How can a nanobody grip a surface that mixes greasy side chains with polar and charged ones? Covering hydrocarbon is usually favorable, but a polar group stripped of its water needs a new partner. The target, an Immunity protein 40 domain-containing protein from Gammaproteobacteria, poses this problem across a site built of helix, strand and loop.

Target sequence: MNNLLELYARCGKTLLDIGINEAALPISKIDEAINLFKKNNLLILGGDVYKKGSEGGFEFIYASWSYDSNDIQESILVARDYLEKFKEQDFYVVFVIKLLNHK

Starting nanobody: QVQLQESGGGLVQAGGSLRLSCTYSGQTFNVYSVGWFRQAPGKERETVATINILLGVTQYADAVKGRFTISRDNAKDTVYLEMNSLKPEDTAVYYCASLDYSYGPREFGNWGQGTQVTVSS

Predicted complex (target, then binder):
Amino acid sequence: MNNLLELYARCGKTLLDIGINEAALPISKIDEAINLFKKNNLLILGGDVYKKGSEGGFEFIYASWSYDSNDIQESILVARDYLEKFKEQDFYVVFVIKLLNHK
Amino acid sequence: QVQLQESGGGLVQAGGSLRLSCTYSGQTFNVYSVGWFRQAPGKERETVATINILLGVTQYADAVKGRFTISRDNAKDTVYLEMNSLKPEDTAVYYCASLDYSYGPREFGNWGQGTQVTVSS
Repeated sequence: MNNLLELYARCGKTLLDIGINEAALPISKIDEAINLFKKNNLLILGGDVYKKGSEGGFEFIYASWSYDSNDIQESILVARDYLEKFKEQDFYVVFVIKLLNHK
Repeated sequence: QVQLQESGGGLVQAGGSLRLSCTYSGQTFNVYSVGWFRQAPGKERETVATINILLGVTQYADAVKGRFTISRDNAKDTVYLEMNSLKPEDTAVYYCASLDYSYGPREFGNWGQGTQVTVSS
């Protein structure tokens, strides 16, 4: 958990200026983020991709994915597969993650 | 359903400090994020700060960066807003709200009743 918080503190971007109340990570950091999600047994429910515009703000590109089951390793594969096409440095990702902590 | 209750509001002089508390209850396993919002008379409600309950990742509006701190105590199902260096323009009703786990269109859907913060000059 602390390593994830440190990653977001170092690399995270607020999207409040476009009305999104969740932090984003640059696409260049998604491999590090997903490895930390795996290490912490976190399920990836989905996410949204945003683009940093030429005028400095963030833009909606309506790119998203979802995962509707409860297999952590499968959720990681789905996320990695979806995000492969966004390898450009001007993309940013909001992840929706969950801890599986029920019996 | 998740119910939220704010406390800690009041009257304070400019330059002073207040700590707001937001305690949530009910189906608390559904709470993904909690936010503090504020609304001054004649103005639209605005986001002040948000915190992800699982990660502790925070976001702040520019107007409050460096002065306000959002934090959580998951053992108490409570989120705090430490407000320092208060200004008259911080005067507003402060609301907490929760964002539940979902994927798709996501809105803060469970709201407290609000607590008044008044900053006098």

Structures and outcomes alike are computed here, not measured. Numbering runs sequentially along each chain rather than by an antibody scheme. Mutations are always in the binder, and each trial is compared with the parent, the best design so far.

Problem: Do V31L and Y103G together favor or disfavor binding?

Solution: They strongly disfavor it, by prediction. V31 in CDR1 has no lasting contact, while Y103 in CDR3 rests against target S64 and S66. Glycine removes that ring and loosens the backbone, but the variant cannot be placed reliably, so the cause is uncertain. The parent stays.

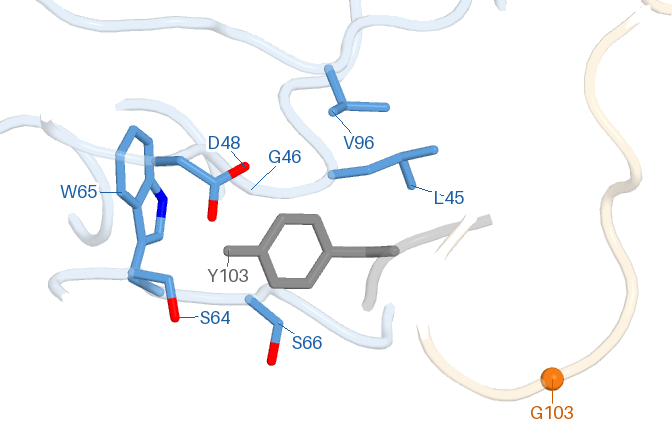
Y103G is overlaid on the parent's pose near target S64, W65 and S66, with the old side chain gray, the new residue orange and the target blue. In every panel, a dashed line is a polar contact in that particular model; the text counts only contacts that most of the models share.

Problem: Does a variant with Y32Q, V57L and Y103F bind more tightly than the parent?

Solution: No, predicted binding is weaker. Y32 in CDR1 lies against target E22 and V96 and hydrogen-bonds to the backbone of target F95, and glutamine lacks its broad ring. V57 in CDR2, beside target Y8, grows, and Y103 loses its hydroxyl. With no trustworthy pose to apportion blame, all three are dropped.

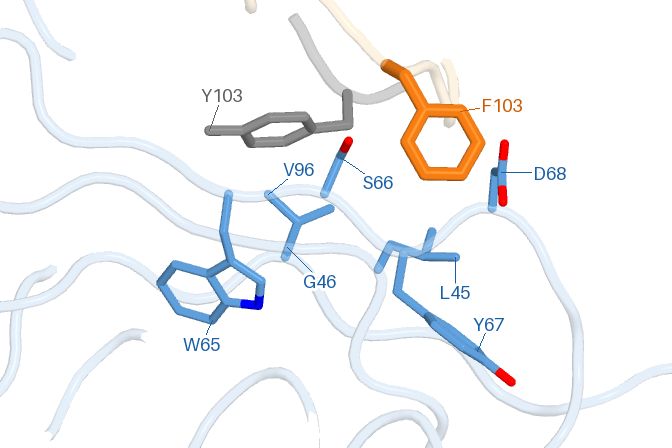
Y103F is shown near target W65, S66 and Y67.

Problem: Do L99V and Y101R affect how the binder holds the target?

Solution: They seem to: modelled binding weakens greatly. In CDR3, binder L99 only grazes target E22, but Y101 lies against target L45 and K98. Arginine would bring a positive charge beside a leucine and a lysine, plausibly a poor match, though the variant's placement is uncertain. Neither mutation is kept.

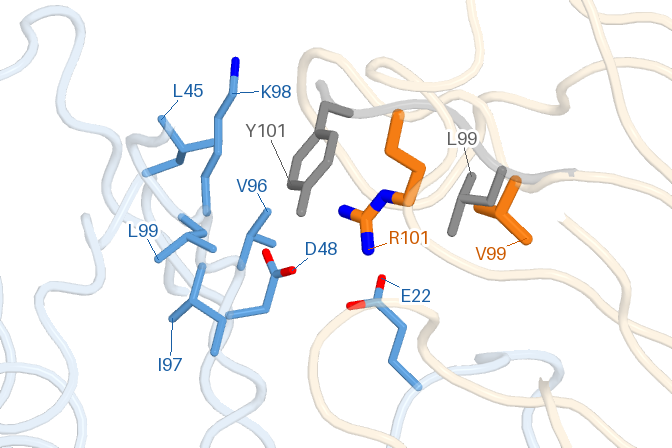
Y101R and L99V are overlaid on the parent's pose near target E22, L45 and K98.

Problem: Suppose Y32S, L54F and L55F are introduced. What happens to binding?

Solution: It probably weakens a great deal. In CDR2, L54 nestles among target M1, L42, I97, K98 and L99, and L55 meets target L4, Y8 and I97. Phenylalanines keep the greasiness but may be too bulky, while serine strips away the ring of Y32. No dependable pose tests these ideas, and the parent stands.

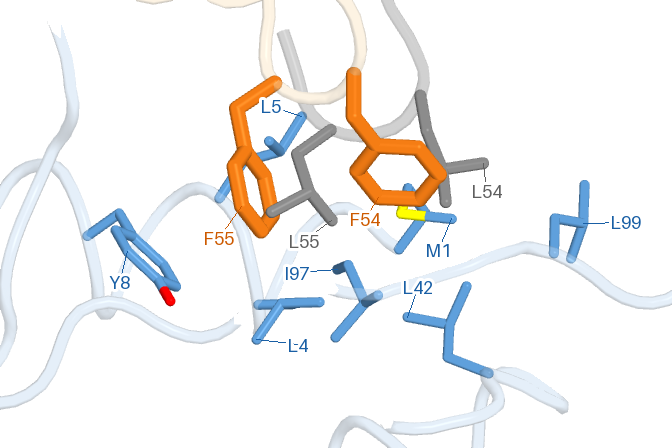
L54F and L55F are shown among target M1, L4, Y8, L42 and I97.

Problem: Do F29Y, Y32I and Y103H make a stronger or weaker binder?

Solution: Much weaker, as computed. F29 in CDR1 has no regular target partner. Isoleucine cannot supply the side-chain hydrogen bond of Y32, and histidine offers a smaller ring to target S64 and S66. This variant also lacks a reliable pose and is discarded. Every replacement of Y32 so far has lost, though never alone.

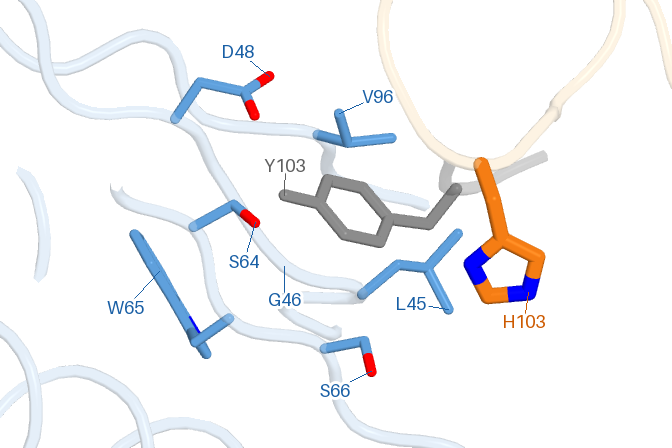
Y103H is overlaid on the parent's pose near target S64, W65 and S66.

Problem: Is binding favored or disfavored by G56S with L99E?

Solution: The prediction strongly disfavors it. G56 in CDR2 just brushes target L5, and serine may restrict the loop's turn. Glutamate at binder position 99 would sit near target E22, inviting repulsion. Both explanations are inferences without a credible pose, and the parent remains.

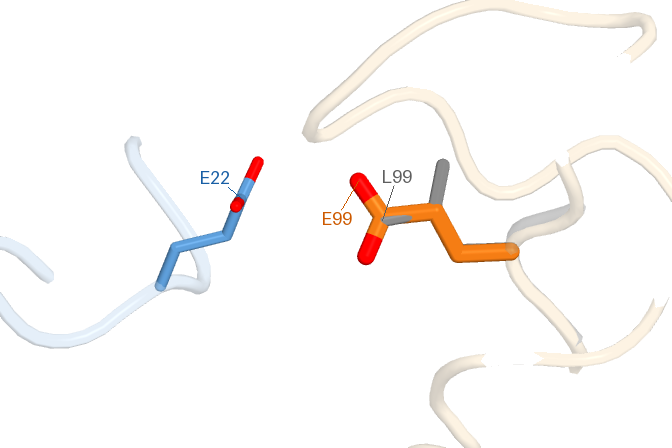
L99E is overlaid on the parent's pose beside target E22.

Problem: With F29S and Q59L, does the binder hold more tightly than the parent?

Solution: Yes, it is predicted to. Q59 in CDR2 hydrogen-bonds to target T14 and the backbones of target L15 and N21. Leucine gives up those bonds but fits against target T14, L16, N21, E22 and A23, whose carbon atoms may suit a nonpolar neighbor. S29 gains a faint touch with target H102 and K103. The credit is shared, and both mutations enter the parent.

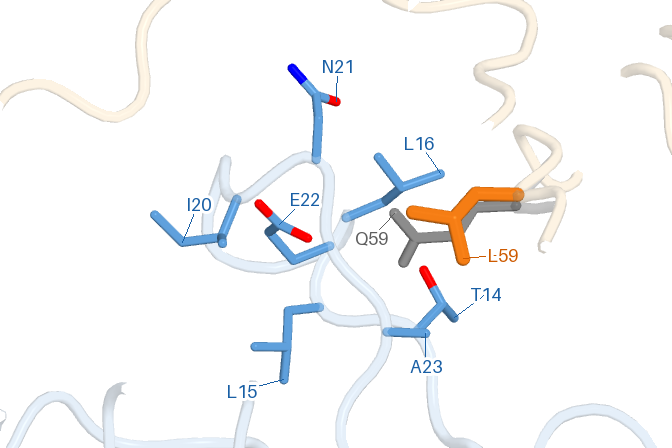
Q59L is shown against target T14, L16, N21, E22 and A23.

Problem: Do N30S, N52I and L99R have any effect on binding?

Solution: They appear to: computed binding improves. Where leucine scarcely reached target E22, R99 forms a salt bridge with it and hydrogen-bonds to the backbone of target N21. I52 in CDR2 newly brushes target E22, and position 30 still makes no lasting contact. Y32 trades its bond to target F95 for one to target E22, while binder T47 loses a bond to target N21. Charge pairing is an attractive explanation, though not isolated. All three are carried forward.

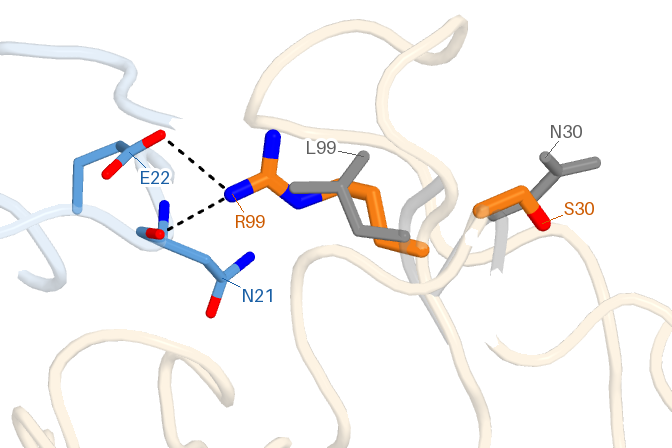
L99R and N30S are shown with target N21 and E22.

Problem: What happens to binding if V57F, Y103S and G109D are introduced?

Solution: It is expected to weaken sharply. V57 meets target Y8, and phenylalanine adds target G12 and A23. Positions 103 and 109 in CDR3 have no persistent contact before or after, yet R99 and Y101 lose their hydrogen bonds to the backbones of target N21 and I97, respectively. A disturbed CDR3 may outweigh the added contact. The parent is retained.

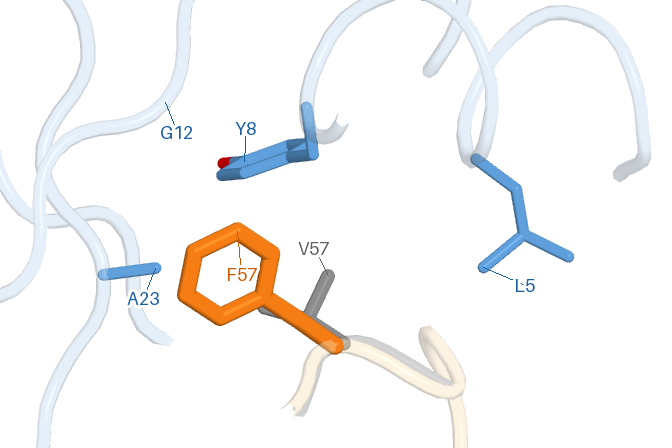
V57F is shown near target Y8, G12 and A23.

Problem: Would you call the binder stronger or weaker with L54Y and F108N?

Solution: Far weaker, in the model. L54 touches target M1, I97, K98 and L99, but tyrosine keeps only the last, suggesting a poor fit for the larger ring. In CDR3, asparagine loses the contact F108 has with target N21. R99 also loses its backbone bond there, and Y101 leaves target V96. Both mutations are rejected.

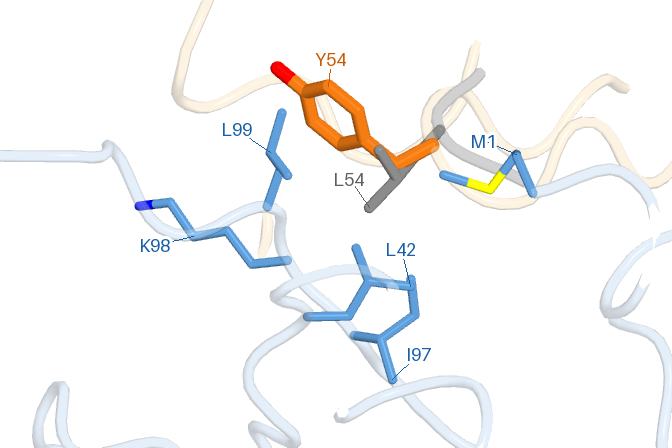
L54Y is shown near target M1, I97, K98 and L99.

Problem: Does the set Y32R, L54E and Y101S favor binding or disfavor it?

Solution: It is predicted to disfavor it heavily. Both tyrosines combine contact with target V96 and a hydrogen bond, Y32 to target E22 and Y101 to the backbone of target I97. Removing both rings and putting a charge in the largely greasy seat of L54 could undo much of the interface. No reliable pose emerges, and the parent stays.

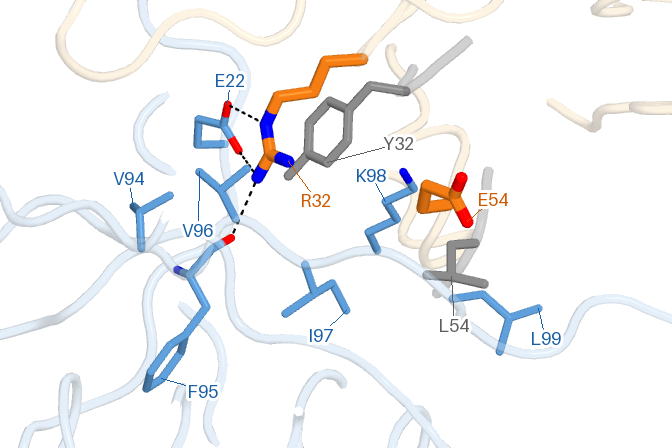
Y32R and L54E are shown near target E22, V96, I97 and K98.

Problem: Does the S33G and V57F variant bind more tightly than the parent?

Solution: No, modelled binding is far weaker. F57 reaches target A23 as well as Y8, and position 33 in CDR1 makes no lasting contact either way. Despite some gains around target N21 and E22, Y101 loses target V96 and its bond to target I97. Glycine might loosen the support for the loops, but the contacts do not establish that. Neither mutation is adopted.

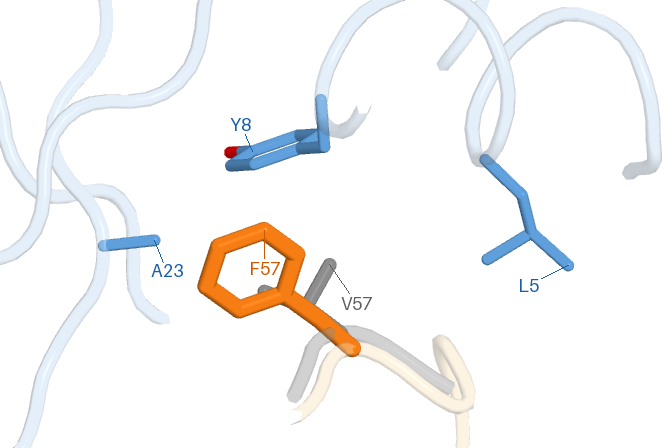
V57F is shown beside target L5, Y8 and A23.

Problem: Is binding affected by L54I, L59H and R106Y?

Solution: It seems so: predicted binding falls steeply. Isoleucine branches closer to the backbone than L54, histidine brings polarity to the seat of L59 by target L16, and tyrosine replaces R106 of CDR3, which lies along target I20 and F60. Any could misfit, and the uncertain pose cannot say which. The parent is unchanged.

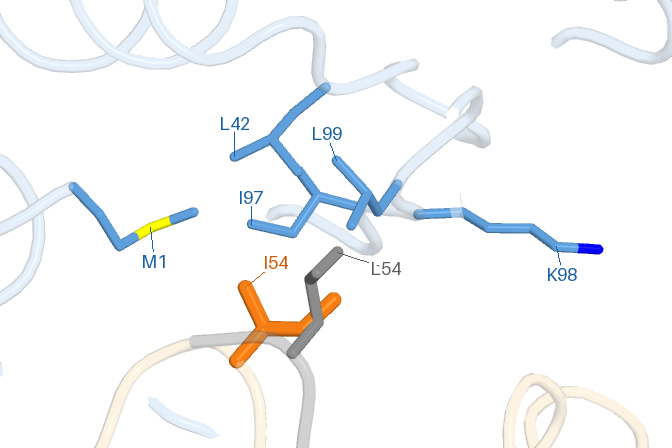
L54I is shown near target M1, L42, I97, K98 and L99.

Problem: Suppose V57I, T58A and L59Q are made. How does binding respond?

Solution: It probably weakens. I57 meets target Y8 just as valine does, and position 58 stays out of contact. Glutamine at 59 hydrogen-bonds to target T14 and the E22 backbone but gives up target L16 and N21, and L54 loses target M1. This again suggests that nonpolar fit serves position 59 better than hydrogen bonds. The parent holds.

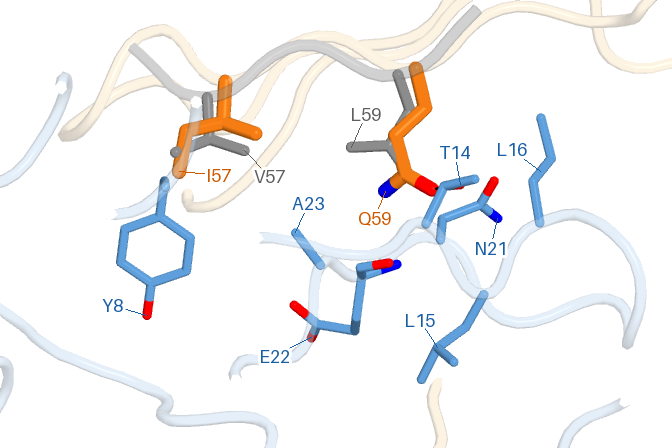
L59Q and V57I are shown near target Y8, T14, L16 and E22.

Problem: With V57F and T58P, is the result a stronger or weaker binder?

Solution: Stronger, by prediction. F57 extends valine's contact with target Y8 to target G12, T14 and A23. I52 settles against target E22 and A23, and binder T50 gains a hydrogen bond to target N21. Proline, like threonine, has no lasting target contact, but may stiffen the backbone and position the ring. V57F loses twice with other partners, so its value seems to depend on its company. Both mutations join the parent.

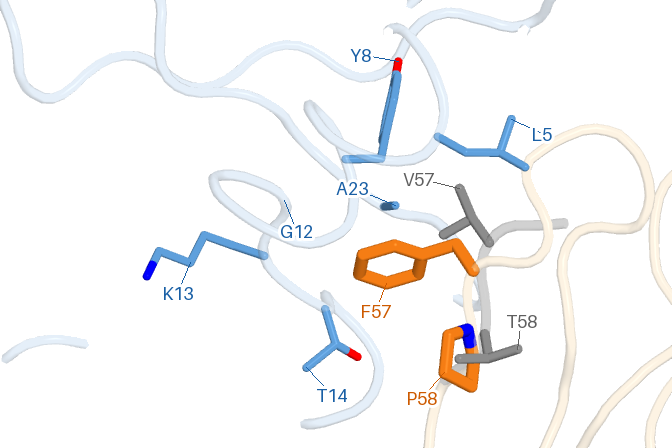
V57F and T58P are shown near target Y8, G12, T14 and A23.

Problem: Do F57S and L59M work for binding or against it?

Solution: Strongly against it, as computed. Serine only skims target Y8 and A23, where phenylalanine covers both along with target G12 and T14. Methionine keeps the partners of L59, so the lost ring is the likelier cause. Neither mutation is kept.

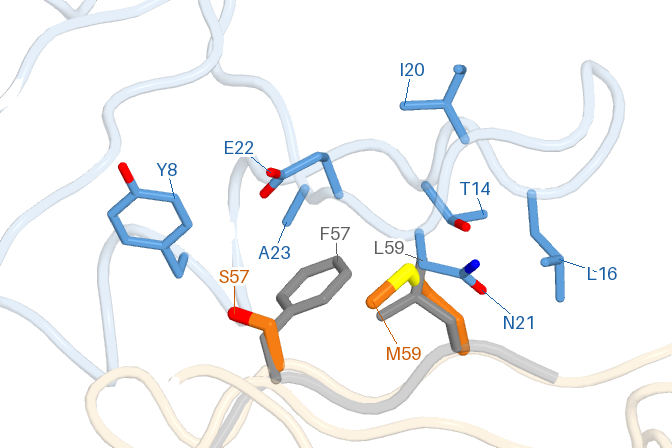
L59M and F57S are shown near target Y8, T14, L16 and A23.

Problem: Do L59F and R99H give tighter binding than the parent?

Solution: No, the model has it weaker. F59 keeps leucine's partners, but histidine, shorter and mostly neutral, loses the salt bridge R99 makes with target E22. Y103 gains contacts around target G46 and G47, while I52 loses target E22 and A23, and T47 loses target L16. The missing charge pair plausibly contributes, and the parent stays.

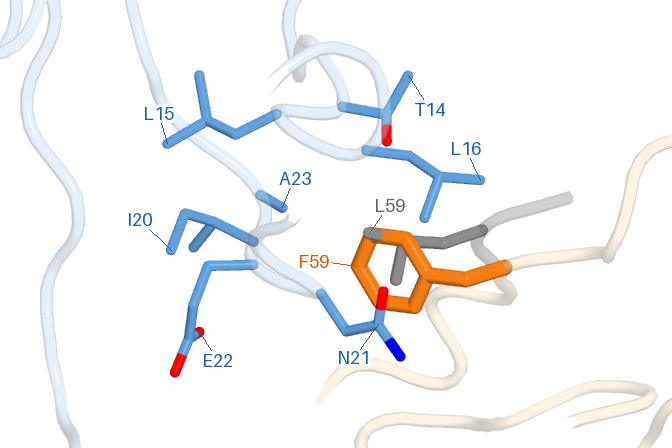
L59F is shown against target T14, L16, N21 and E22.

The best design overall carries F29S, N30S, N52I, V57F, T58P, Q59L and L99R. It has a confidently modelled interface and is predicted to bind far better than the start.

Final sequence: QVQLQESGGGLVQAGGSLRLSCTYSGQTSSVYSVGWFRQAPGKERETVATIIILLGFPLYADAVKGRFTISRDNAKDTVYLEMNSLKPEDTAVYYCASRDYSYGPREFGNWGQGTQVTVSS

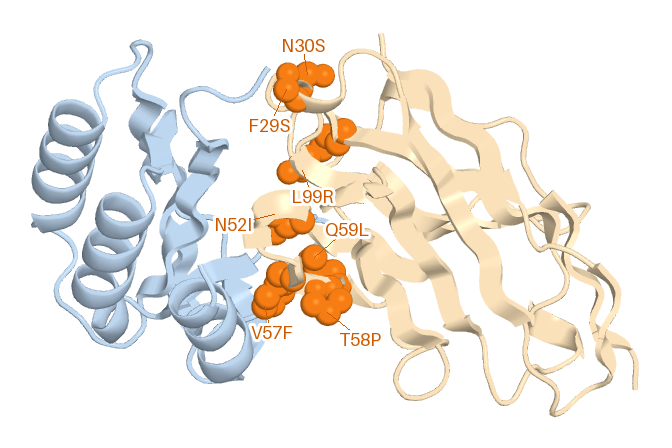
The final complex has the target in pale blue, the binder in pale orange and the side chains that differ from the start as orange spheres.

What, then, does this target want? The predictions favor nonpolar cover from CDR2: leucines at 54 and 55 against the patch around target M1, L4, Y8 and I97, phenylalanine at 57 over target Y8 and A23 when paired with proline at 58, and leucine at 59 beside target T14 and L16. They favor surrounding target E22 with arginine at 99 for charge, tyrosine at 32 for a hydrogen bond and isoleucine at 52 for close contact. Tyrosine at 101 lies along target V96 to K98, while T50 and F108 attend to target N21.

The predictions discourage rings or charge at 54, a small polar residue at 57, polar residues at 59, an acid facing target E22, and removing the rings at 32, 101 or 108. Since every trial combines mutations, these preferences are inferences, and even positions with no target contact deserve care.